Biochemist: The target is an HTH dtxR-type domain-containing protein from Collinsella: MALRESGEDYLESIYVLSQRQGIVRSIDVAEYLGVTKASVSKAMATLENNGYVEMGKRDVHLTERGLEVARQMWERHCFFVGLLEDAGVSAEVASQEGCHMEHCLSEESFEKLRAMLGRDGASAPIMTD

The starting binder, our first reference, is an antibody Fv: VH: QVQLVQSGAEVKKPGSSVKVSCKASGGTFIGASTHWVRQAPGQGLEWIGRILPILDTVNYNQKFKGRATITADKSTSTAYMELSSLRSEDTAVYYCARIVGLGQRLFEYWGQGTLVTVSS VL: QIQLTQSPSSLSASVGDRVTITCSASSSVYAMYWYQQKPGKAPKAWIYYTYFIQSGVPSRFSGSGSGTDYTLTISSLQPEDFATYYCQQGQNNIFTFGGGTKVEIK

In silico complex, binder last:
């Protein structure tokens, strides 16, 4: 039951909305992502079945598993958007492309990349064994 | 664990220049951006500009463009801000602040501040 | 350059009150950052990327907003929250601060 990029986008949106407003409703997710309420309902059912969310009457909560994924995706989103802006990419394009980039790396690869780009004398690692 | 230590207070005459230093220890210097922010007595925070050494980029608040010059010395992990053609309204505490790592926008670390007084 | 307007410029409230500080941007931004400053001290990072609380910041603080309108909320004001709060944005590597909101305890 592999989590897809769209599933990660849903979890990230719930996380951001929960920080913004506390209680997150399916309509809030639909408005945030620009998708239909029917699409949200289907996604939430799948995510609940896979243990990432818990559905209340009209609200949604992240499970511990869902929260971990959502937090990771949000941190990557922030990182890649800012990185692209540092490279001179416009805010609009950086947001769009950063949104896609956040899904491409394992946690290990992301942490190593971020650490390398933040270190003094950040030469690419030359020693590959 | 990043520490930013700034040069000491300065008293300057109108029309002169001041150069404030900010030495970083701990963490990364080259991949981090160093920013300059000032605060006049009883006033709010005002961003002057920043330098990002890994990309050799400098950006300025348009208000200070032409008067402010921000540089860095990678060998000493020190950033500098020079403000020319000083006026009395330039009297302020000048802070250096650091955004740690590429892609970030939070001023996570701040120097102790350098009081610059411009008086005749 | 994107101007940030904080409201109110100052406020007085009682311990236990809910306090809300607003920050309005002259054009849309994708994130807002908040700082606490006490007299004679450098500012401290408080809230990053609109919603996330810095390590060591009490959970009574929260951030919200999107587009041009952002808020910092203190759910139950405490005496140690007596400070000036600033919002900041850094879109396209041009940074601006709000004018600050001074919070006083009655």
């Amino acid at each position: 039951m592999a989590l897809r990029e769209s599933g990660e986008d849903y979890l990230e949106s719930i996380y951001v909305l929960s920080q913004r407003q506390g209680i997150v409703r399916s309509i809030d997710v639909a408005e945030y992502l620009g998708v239909t309420k029917a699409s949200v309902s289907k996604a939430m059912a799948t995510l609940e079945n896979n243990g990432y969310v818990e559905m209340g009457k009209r609200d949604v909560h992240l499970t511990e598993r869902g929260l971990e994924v959502a937090r990771q995706m949000w941190e990557r989103h922030c990182f890649f958007v800012g990185l692209l802006e540092d490279a001179g990419v416009s805010a609009e394009v950086a947001s769009q492309e950063g949104c896609h980039m956040e899904h491409c790396l394992s946690e290990e690869s992301f942490e190593k990349l971020r650490a390398m780009l933040g270190r003094d004398g950040a030469s690419a690692p030359i020693m590959t064994d | 664990q990043v520490q930013l230590v700034q040069s000491g207070a300065e008293v300057k005459k109108p029309g002169s220049s001041v150069k404030v230093s900010c030495k970083a220890s701990g963490g990364t210097f080259i991949g981090a951006s160093t920013h300059w922010v000032r605060q006049a007595p009883g006033q709010g925070l005002e961003w002057i500009g920043r330098i990002l050494p890994i990309l050799d980029t400098v950006n300025y608040n348009q208000k200070f463009k032409g008067r402010a010059t921000i540089t860095a010395d990678k060998s000493t992990s020190t950033a500098y801000m020079e403000l020319s053609s000083l006026r009395s309204e330039d009297t302020a505490v000048y802070y250096c602040a650091r955004i740690v790592g590429l892609g970030q926008r939070l001023f996570e670390y701040w120097g102790q501040g350098t009081l610059v007084t411009v008086s005749s | 350059q994107i101007q940030l307007t904080q409201s109110p410029s100052s406020l007085s409230a009682s311990v236990g009150d809910r306090v809300t500080i607003t920050c309005s941007a002259s054009s849309s931004v994708y994130a807002m950052y908040w700082y606490q400053q006490k007299p004679g001290k450098a500012p401290k990072a408080w809230i990053y990327y609109t919603y996330f609380i810095q390590s060591g910041v009490p959970s009574r603080f929260s951030g919200s907003g999107s587009g041009t309108d952002y808020t910092l909320t203190i759910s139950s004001l405490q005496p140690e929250d007596f400070a000036t709060y600033y919002c900041q944005q850094g879109q396209n590597n041009i940074f601006t601060f709000g004018g600050g909101t001074k919070v006083e305890i009655k």

Where is the site?

Structural biologist: It spans helical stretches of the target around Y15 to R20, R71 to A87 and R114 to L117, plus A91 and nearby loop residues. Numbering is sequential along each chain, including VH and VL. Every structure and binding outcome here is computed rather than measured.

Biochemist: Would VL Y30K, in CDR-L1, hurt the binder's grip?

Structural biologist: The reference has no reliable pose, so the tyrosine's contacts are unknown. Yes, predicted binding weakens. The lysine design is also unplaced, leaving the cause open.

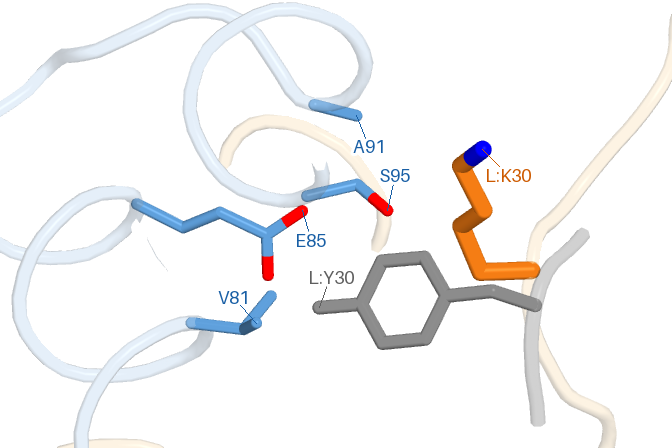
VL Y30K, with the old side chain gray, the new one orange, and target V81, E85, A91 and S95 blue. Throughout, dashed lines are the polar contacts of just the one model drawn; the text counts only contacts that most of the models share.

Biochemist: Does VH L102F, in CDR-H3, do anything to binding?

Structural biologist: Yes, it is predicted to weaken it. Neither leucine nor the bulkier phenylalanine can be assigned partners.

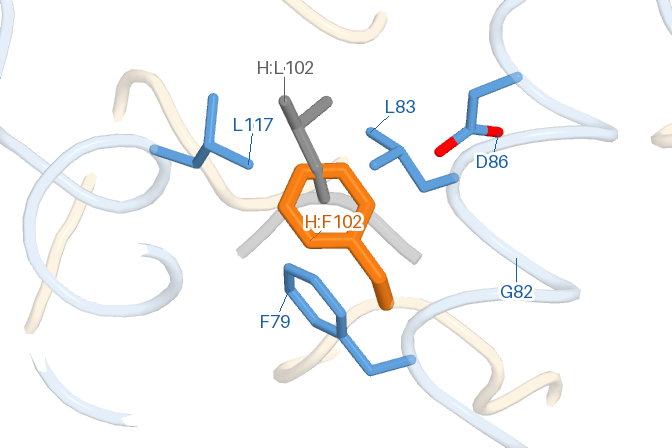
VH L102F with target F79, L83, D86 and L117.

Biochemist: Which way does VH L102I shift affinity?

Structural biologist: Downward, in the prediction. Isoleucine branches closer to the backbone, but there is no dependable pose to show whether that matters.

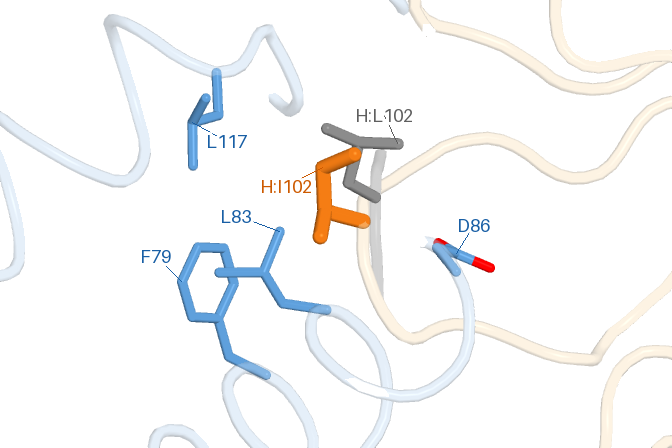
VH L102I with target F79, L83, D86 and L117.

Biochemist: Would VL Y51M, in CDR-L2, loosen the hold?

Structural biologist: No, predicted binding improves greatly, and this becomes the reference. A well-defined pose appears, with methionine against target Y15, Q19 and W74. Its flexible, nonpolar chain may settle more easily against those residues in this background.

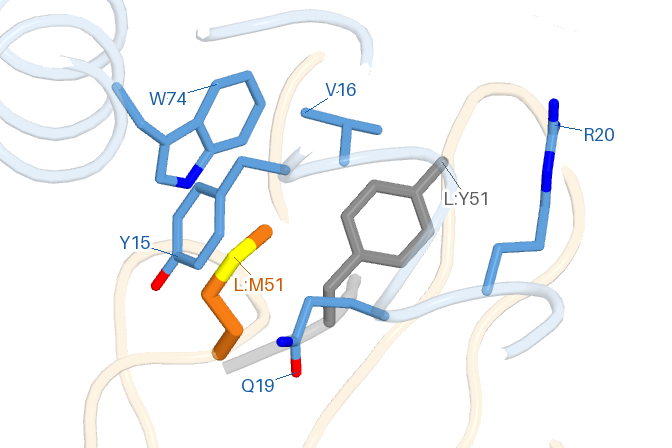
VL Y51M with target Y15, Q19 and W74.

Biochemist: Does VH I30S, in CDR-H1, affect binding at all?

Structural biologist: Isoleucine rests on target L117, and yes, replacing it weakens modelled binding. Serine makes no lasting contact, so the likely cost is lost hydrophobic packing.

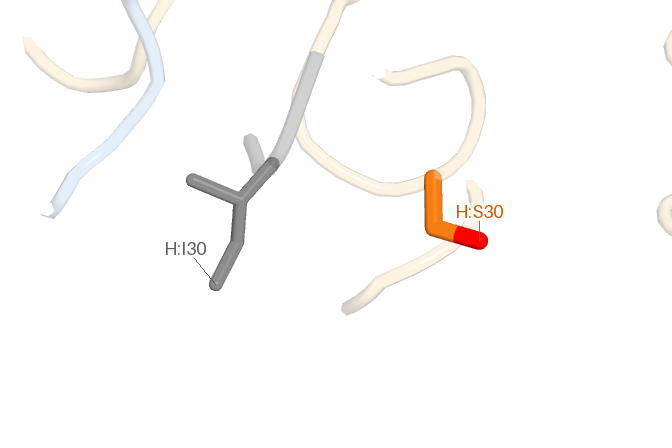
VH I30S, with the old binder laid onto the new pose and no target residue close enough to draw.

Biochemist: Predict the direction for VH Q104Y and R105S together, in CDR-H3.

Structural biologist: Glutamine grazes target F79 and R114. Arginine lies against target G82, hydrogen-bonds to its backbone and forms salt bridges with E85 and D86. Expected affinity drops sharply, and the pose becomes uncertain. Losing the positive charge beside two acids is a plausible cause, though the replacements are not tested separately.

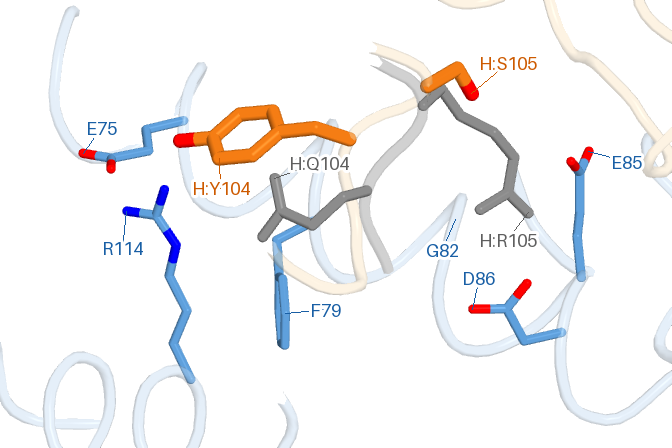
VH Q104Y and R105S laid onto the earlier pose, with target F79, G82, E85, D86 and R114.

Biochemist: Would VL A31P, in CDR-L1, hurt the grip?

Structural biologist: Alanine just brushes target C78. Yes, predicted binding is far weaker, with no settled pose. Proline restricts the backbone and lacks an amide hydrogen, so it may distort the loop.

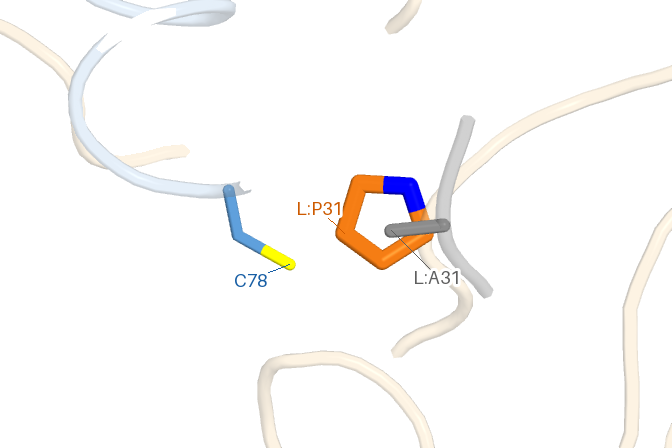
VL A31P with target C78.

Biochemist: Does VH E108S, in CDR-H3, make any difference?

Structural biologist: Glutamate forms a salt bridge with target R119. The replacement is predicted to be about neutral. Serine finds no stable partner, suggesting that the bridge contributes little, perhaps because water competes for both charges.

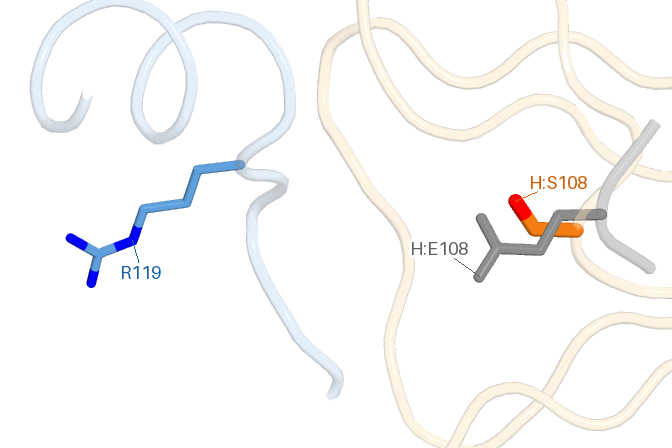
VH E108S with target R119.

Biochemist: Where does VL Y30N send affinity?

Structural biologist: In this reference, tyrosine lies against target C78 and V81. Computed affinity stays about level. Asparagine only skims target W74 and V81, so the ring's packing seems dispensable, although lysine fares worse in the starting background.

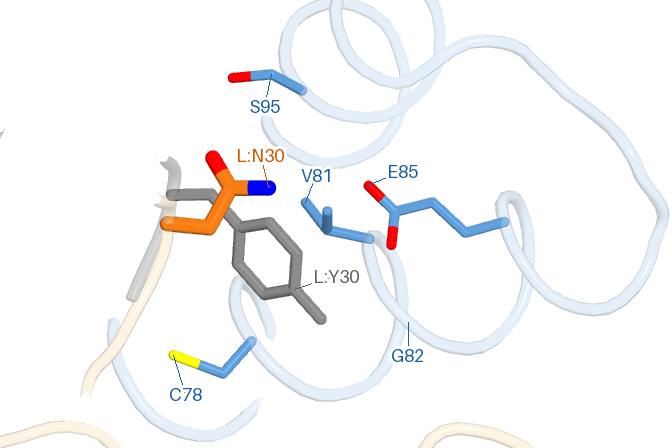
VL Y30N with target C78, V81 and E85.

Biochemist: Would VL V29I, in CDR-L1, weaken the hold?

Structural biologist: Valine has no persistent target contact. No, binding is expected to hold steady. Isoleucine has none either, and its extra carbon is apparently tolerated. The reference keeps valine.

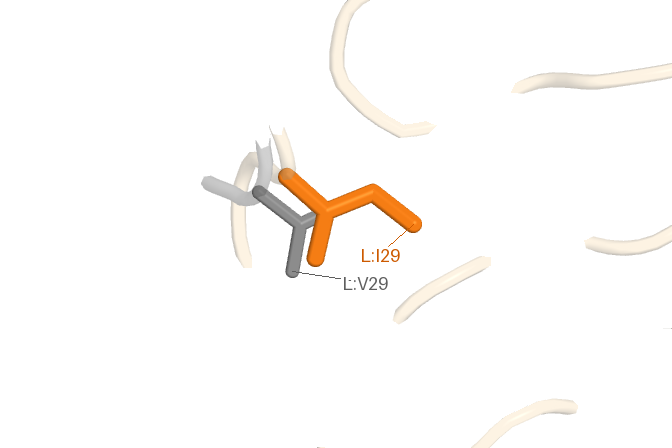
VL V29I, with no target residue close enough to draw.

Biochemist: Does VL M51W do anything to binding?

Structural biologist: Methionine sits against target Y15, Q19 and W74. Yes, predicted binding weakens greatly, and the binder is no longer reliably placed. Tryptophan's rigid double ring may be too large here.

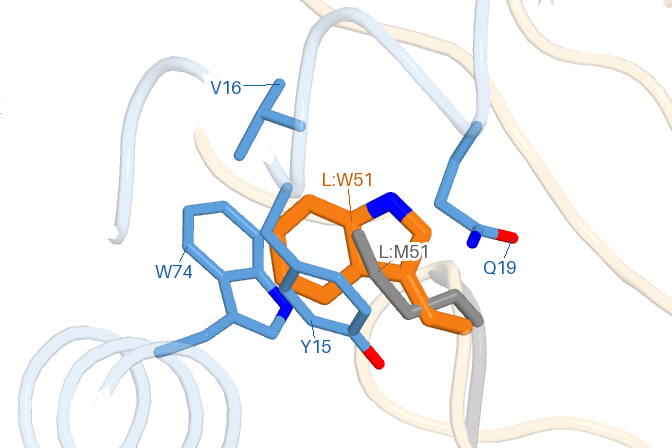
VL M51W laid onto the earlier pose, with target Y15, Q19 and W74.

Biochemist: Predict how VH L102Y shifts affinity.

Structural biologist: Leucine now nestles against target L83, D86 and L117, with a backbone-to-backbone hydrogen bond to L117. Modelled affinity falls steeply, and no clear pose remains. Tyrosine may crowd this patch and disturb the backbone pairing.

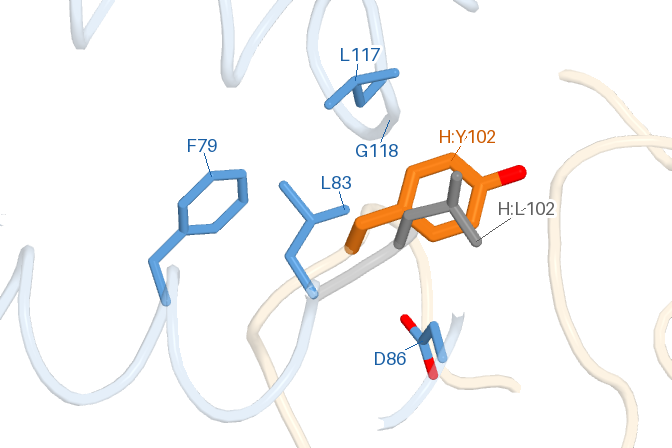
VH L102Y laid onto the earlier pose, with target L83, D86 and L117.

Biochemist: Would VH L102H, replacing that same leucine, hurt the grip?

Structural biologist: Yes, predicted binding is much weaker, again without a trustworthy pose. Histidine's polar ring probably suits the target's leucines poorly. Since phenylalanine and isoleucine also lose earlier, shape seems to matter alongside hydrophobicity.

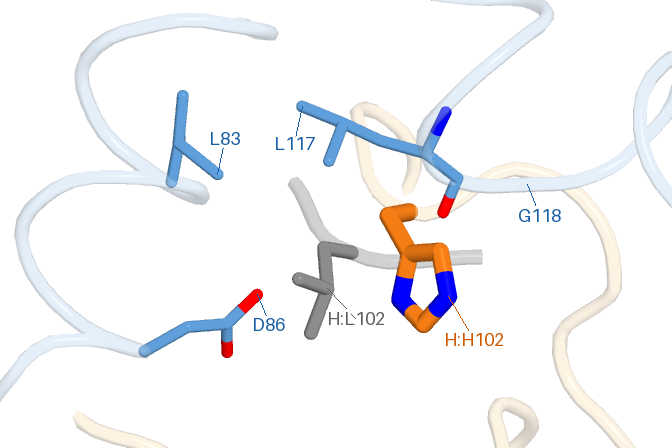
VH L102H laid onto the earlier pose, with target L83, D86 and L117.

Biochemist: Does VL N93S, in CDR-L3, change binding at all?

Structural biologist: Asparagine hydrogen-bonds to target D86. Yes, computed binding weakens. Serine only grazes target E85 and D86, probably being too short to keep the bond. VH R50 gains a salt bridge with target D86, which apparently does not compensate.

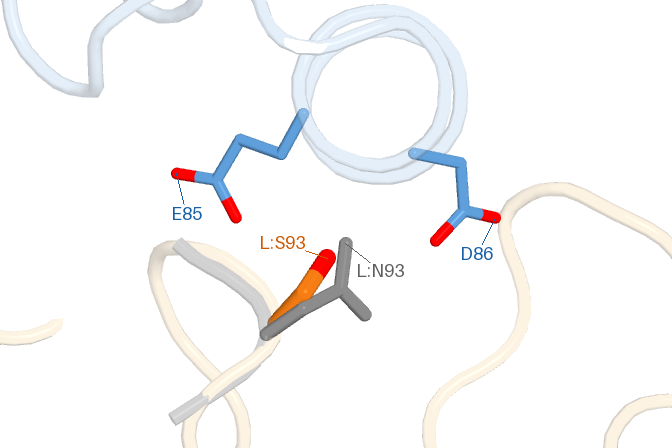
VL N93S with target E85 and D86.

Biochemist: Which direction does affinity take with VH G31T, in CDR-H1?

Structural biologist: Glycine lightly contacts target L117. Predicted affinity rises, and this becomes the reference. Threonine packs against that leucine, plausibly supplying surface that glycine lacks, although VH L102 loses its packing against target D86.

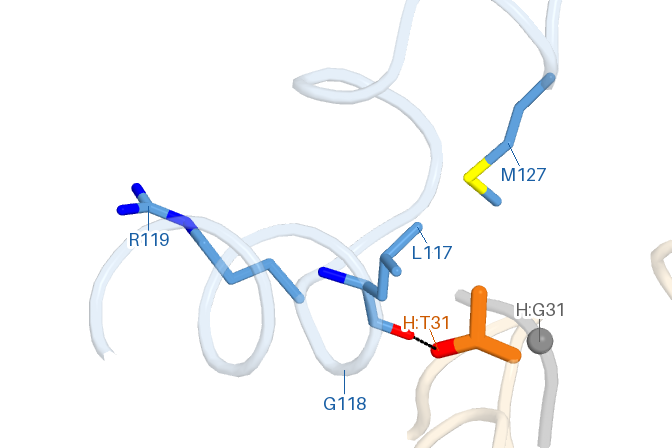
VH G31T with target L117, G118, R119 and M127.

Biochemist: Would VL A31V together with VL M51Y loosen the hold?

Structural biologist: Alanine brushes target C78, while methionine meets Y15, Q19 and W74. No, the pair improves predicted binding, and both enter the reference. Valine rests more fully on target C78, and tyrosine keeps methionine's partners. Since methionine beats tyrosine in the starting background, the preference may depend on the surrounding residues. Neither replacement can be credited alone.

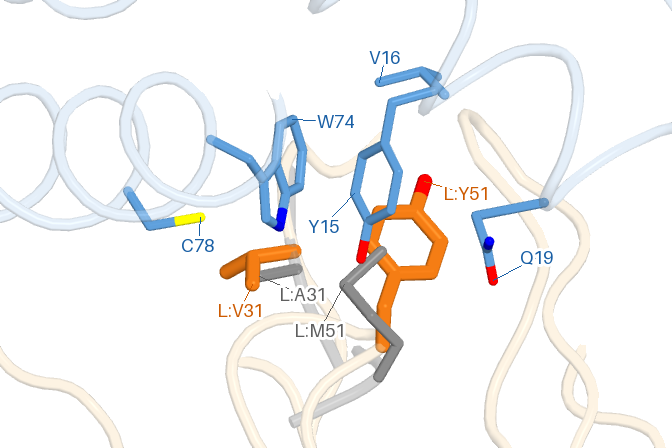
VL A31V and M51Y with target Y15, Q19, W74 and C78.

Biochemist: Does VH Q104G do anything to binding?

Structural biologist: Glutamine only skims target F79 and R114. Yes, modelled binding weakens. Glycine grazes target C78 and G82, and the pose shifts. Target D86 gains a salt bridge with VH R50 and packing from VH L52, but loses its hydrogen bond with VL N93. The VH L102 backbone bond to target L117 and the VH E108 bridge to target R119 also go. Glycine's flexibility may let CDR-H3 rearrange.

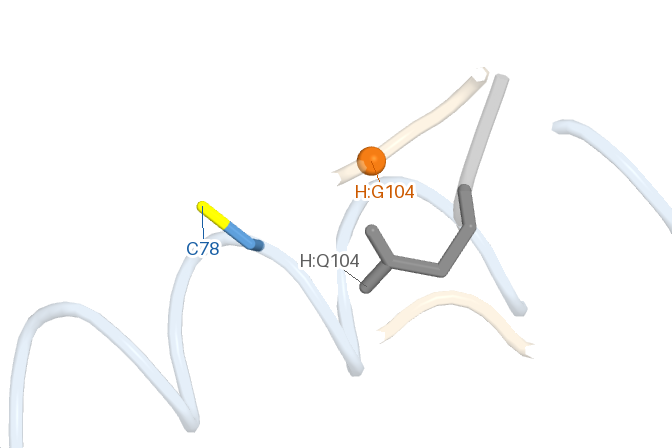
VH Q104G with target C78, the old binder laid onto the new pose.

Biochemist: Which design comes out best overall?

Structural biologist: The one carrying VH G31T and VL A31V, with VL Y51 as at the start. It has a confidently modelled interface and is predicted to bind far better than the starting design: VH: QVQLVQSGAEVKKPGSSVKVSCKASGGTFITASTHWVRQAPGQGLEWIGRILPILDTVNYNQKFKGRATITADKSTSTAYMELSSLRSEDTAVYYCARIVGLGQRLFEYWGQGTLVTVSS VL: QIQLTQSPSSLSASVGDRVTITCSASSSVYVMYWYQQKPGKAPKAWIYYTYFIQSGVPSRFSGSGSGTDYTLTISSLQPEDFATYYCQQGQNNIFTFGGGTKVEIK

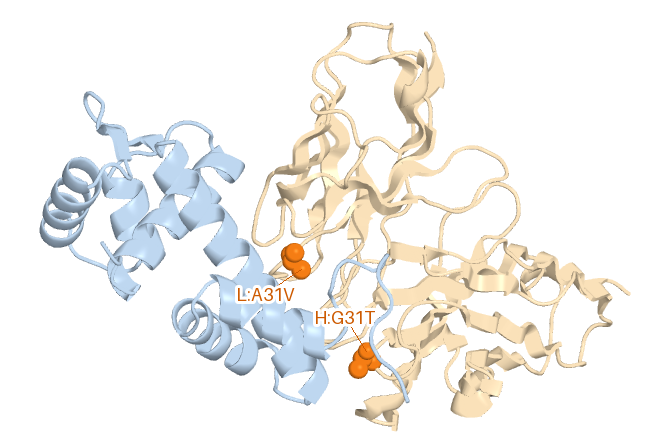
The whole final complex, target pale blue and binder pale orange, with side chains that differ from the start as orange spheres.

Biochemist: So what does this target want from a binder?

Structural biologist: The predictions favor closely fitted packing around an acidic center. Target L83 and L117 suit leucine at VH 102, with VH I30 and T31 supporting that end of the site. Target E85 and D86 suit a positive charge and hydrogen-bond donors, supplied by VH R105, VL N93 and the backbones of VH G103 and VL N92. Target C78 takes the small hydrophobic VL V31, while aromatic VL Y49 and F52 cover the helix around target W74. VL 51 suits methionine or tyrosine, depending on background.

They disfavor rings or isoleucine at VH 102, tryptophan at VL 51, proline at VL 31, glycine at VH 104, serine at VH 30 or VL 93, and VH Q104Y paired with R105S. There appears to be more freedom at VH 108, VL 29 and VL 30, though lysine at VL 30 is best avoided.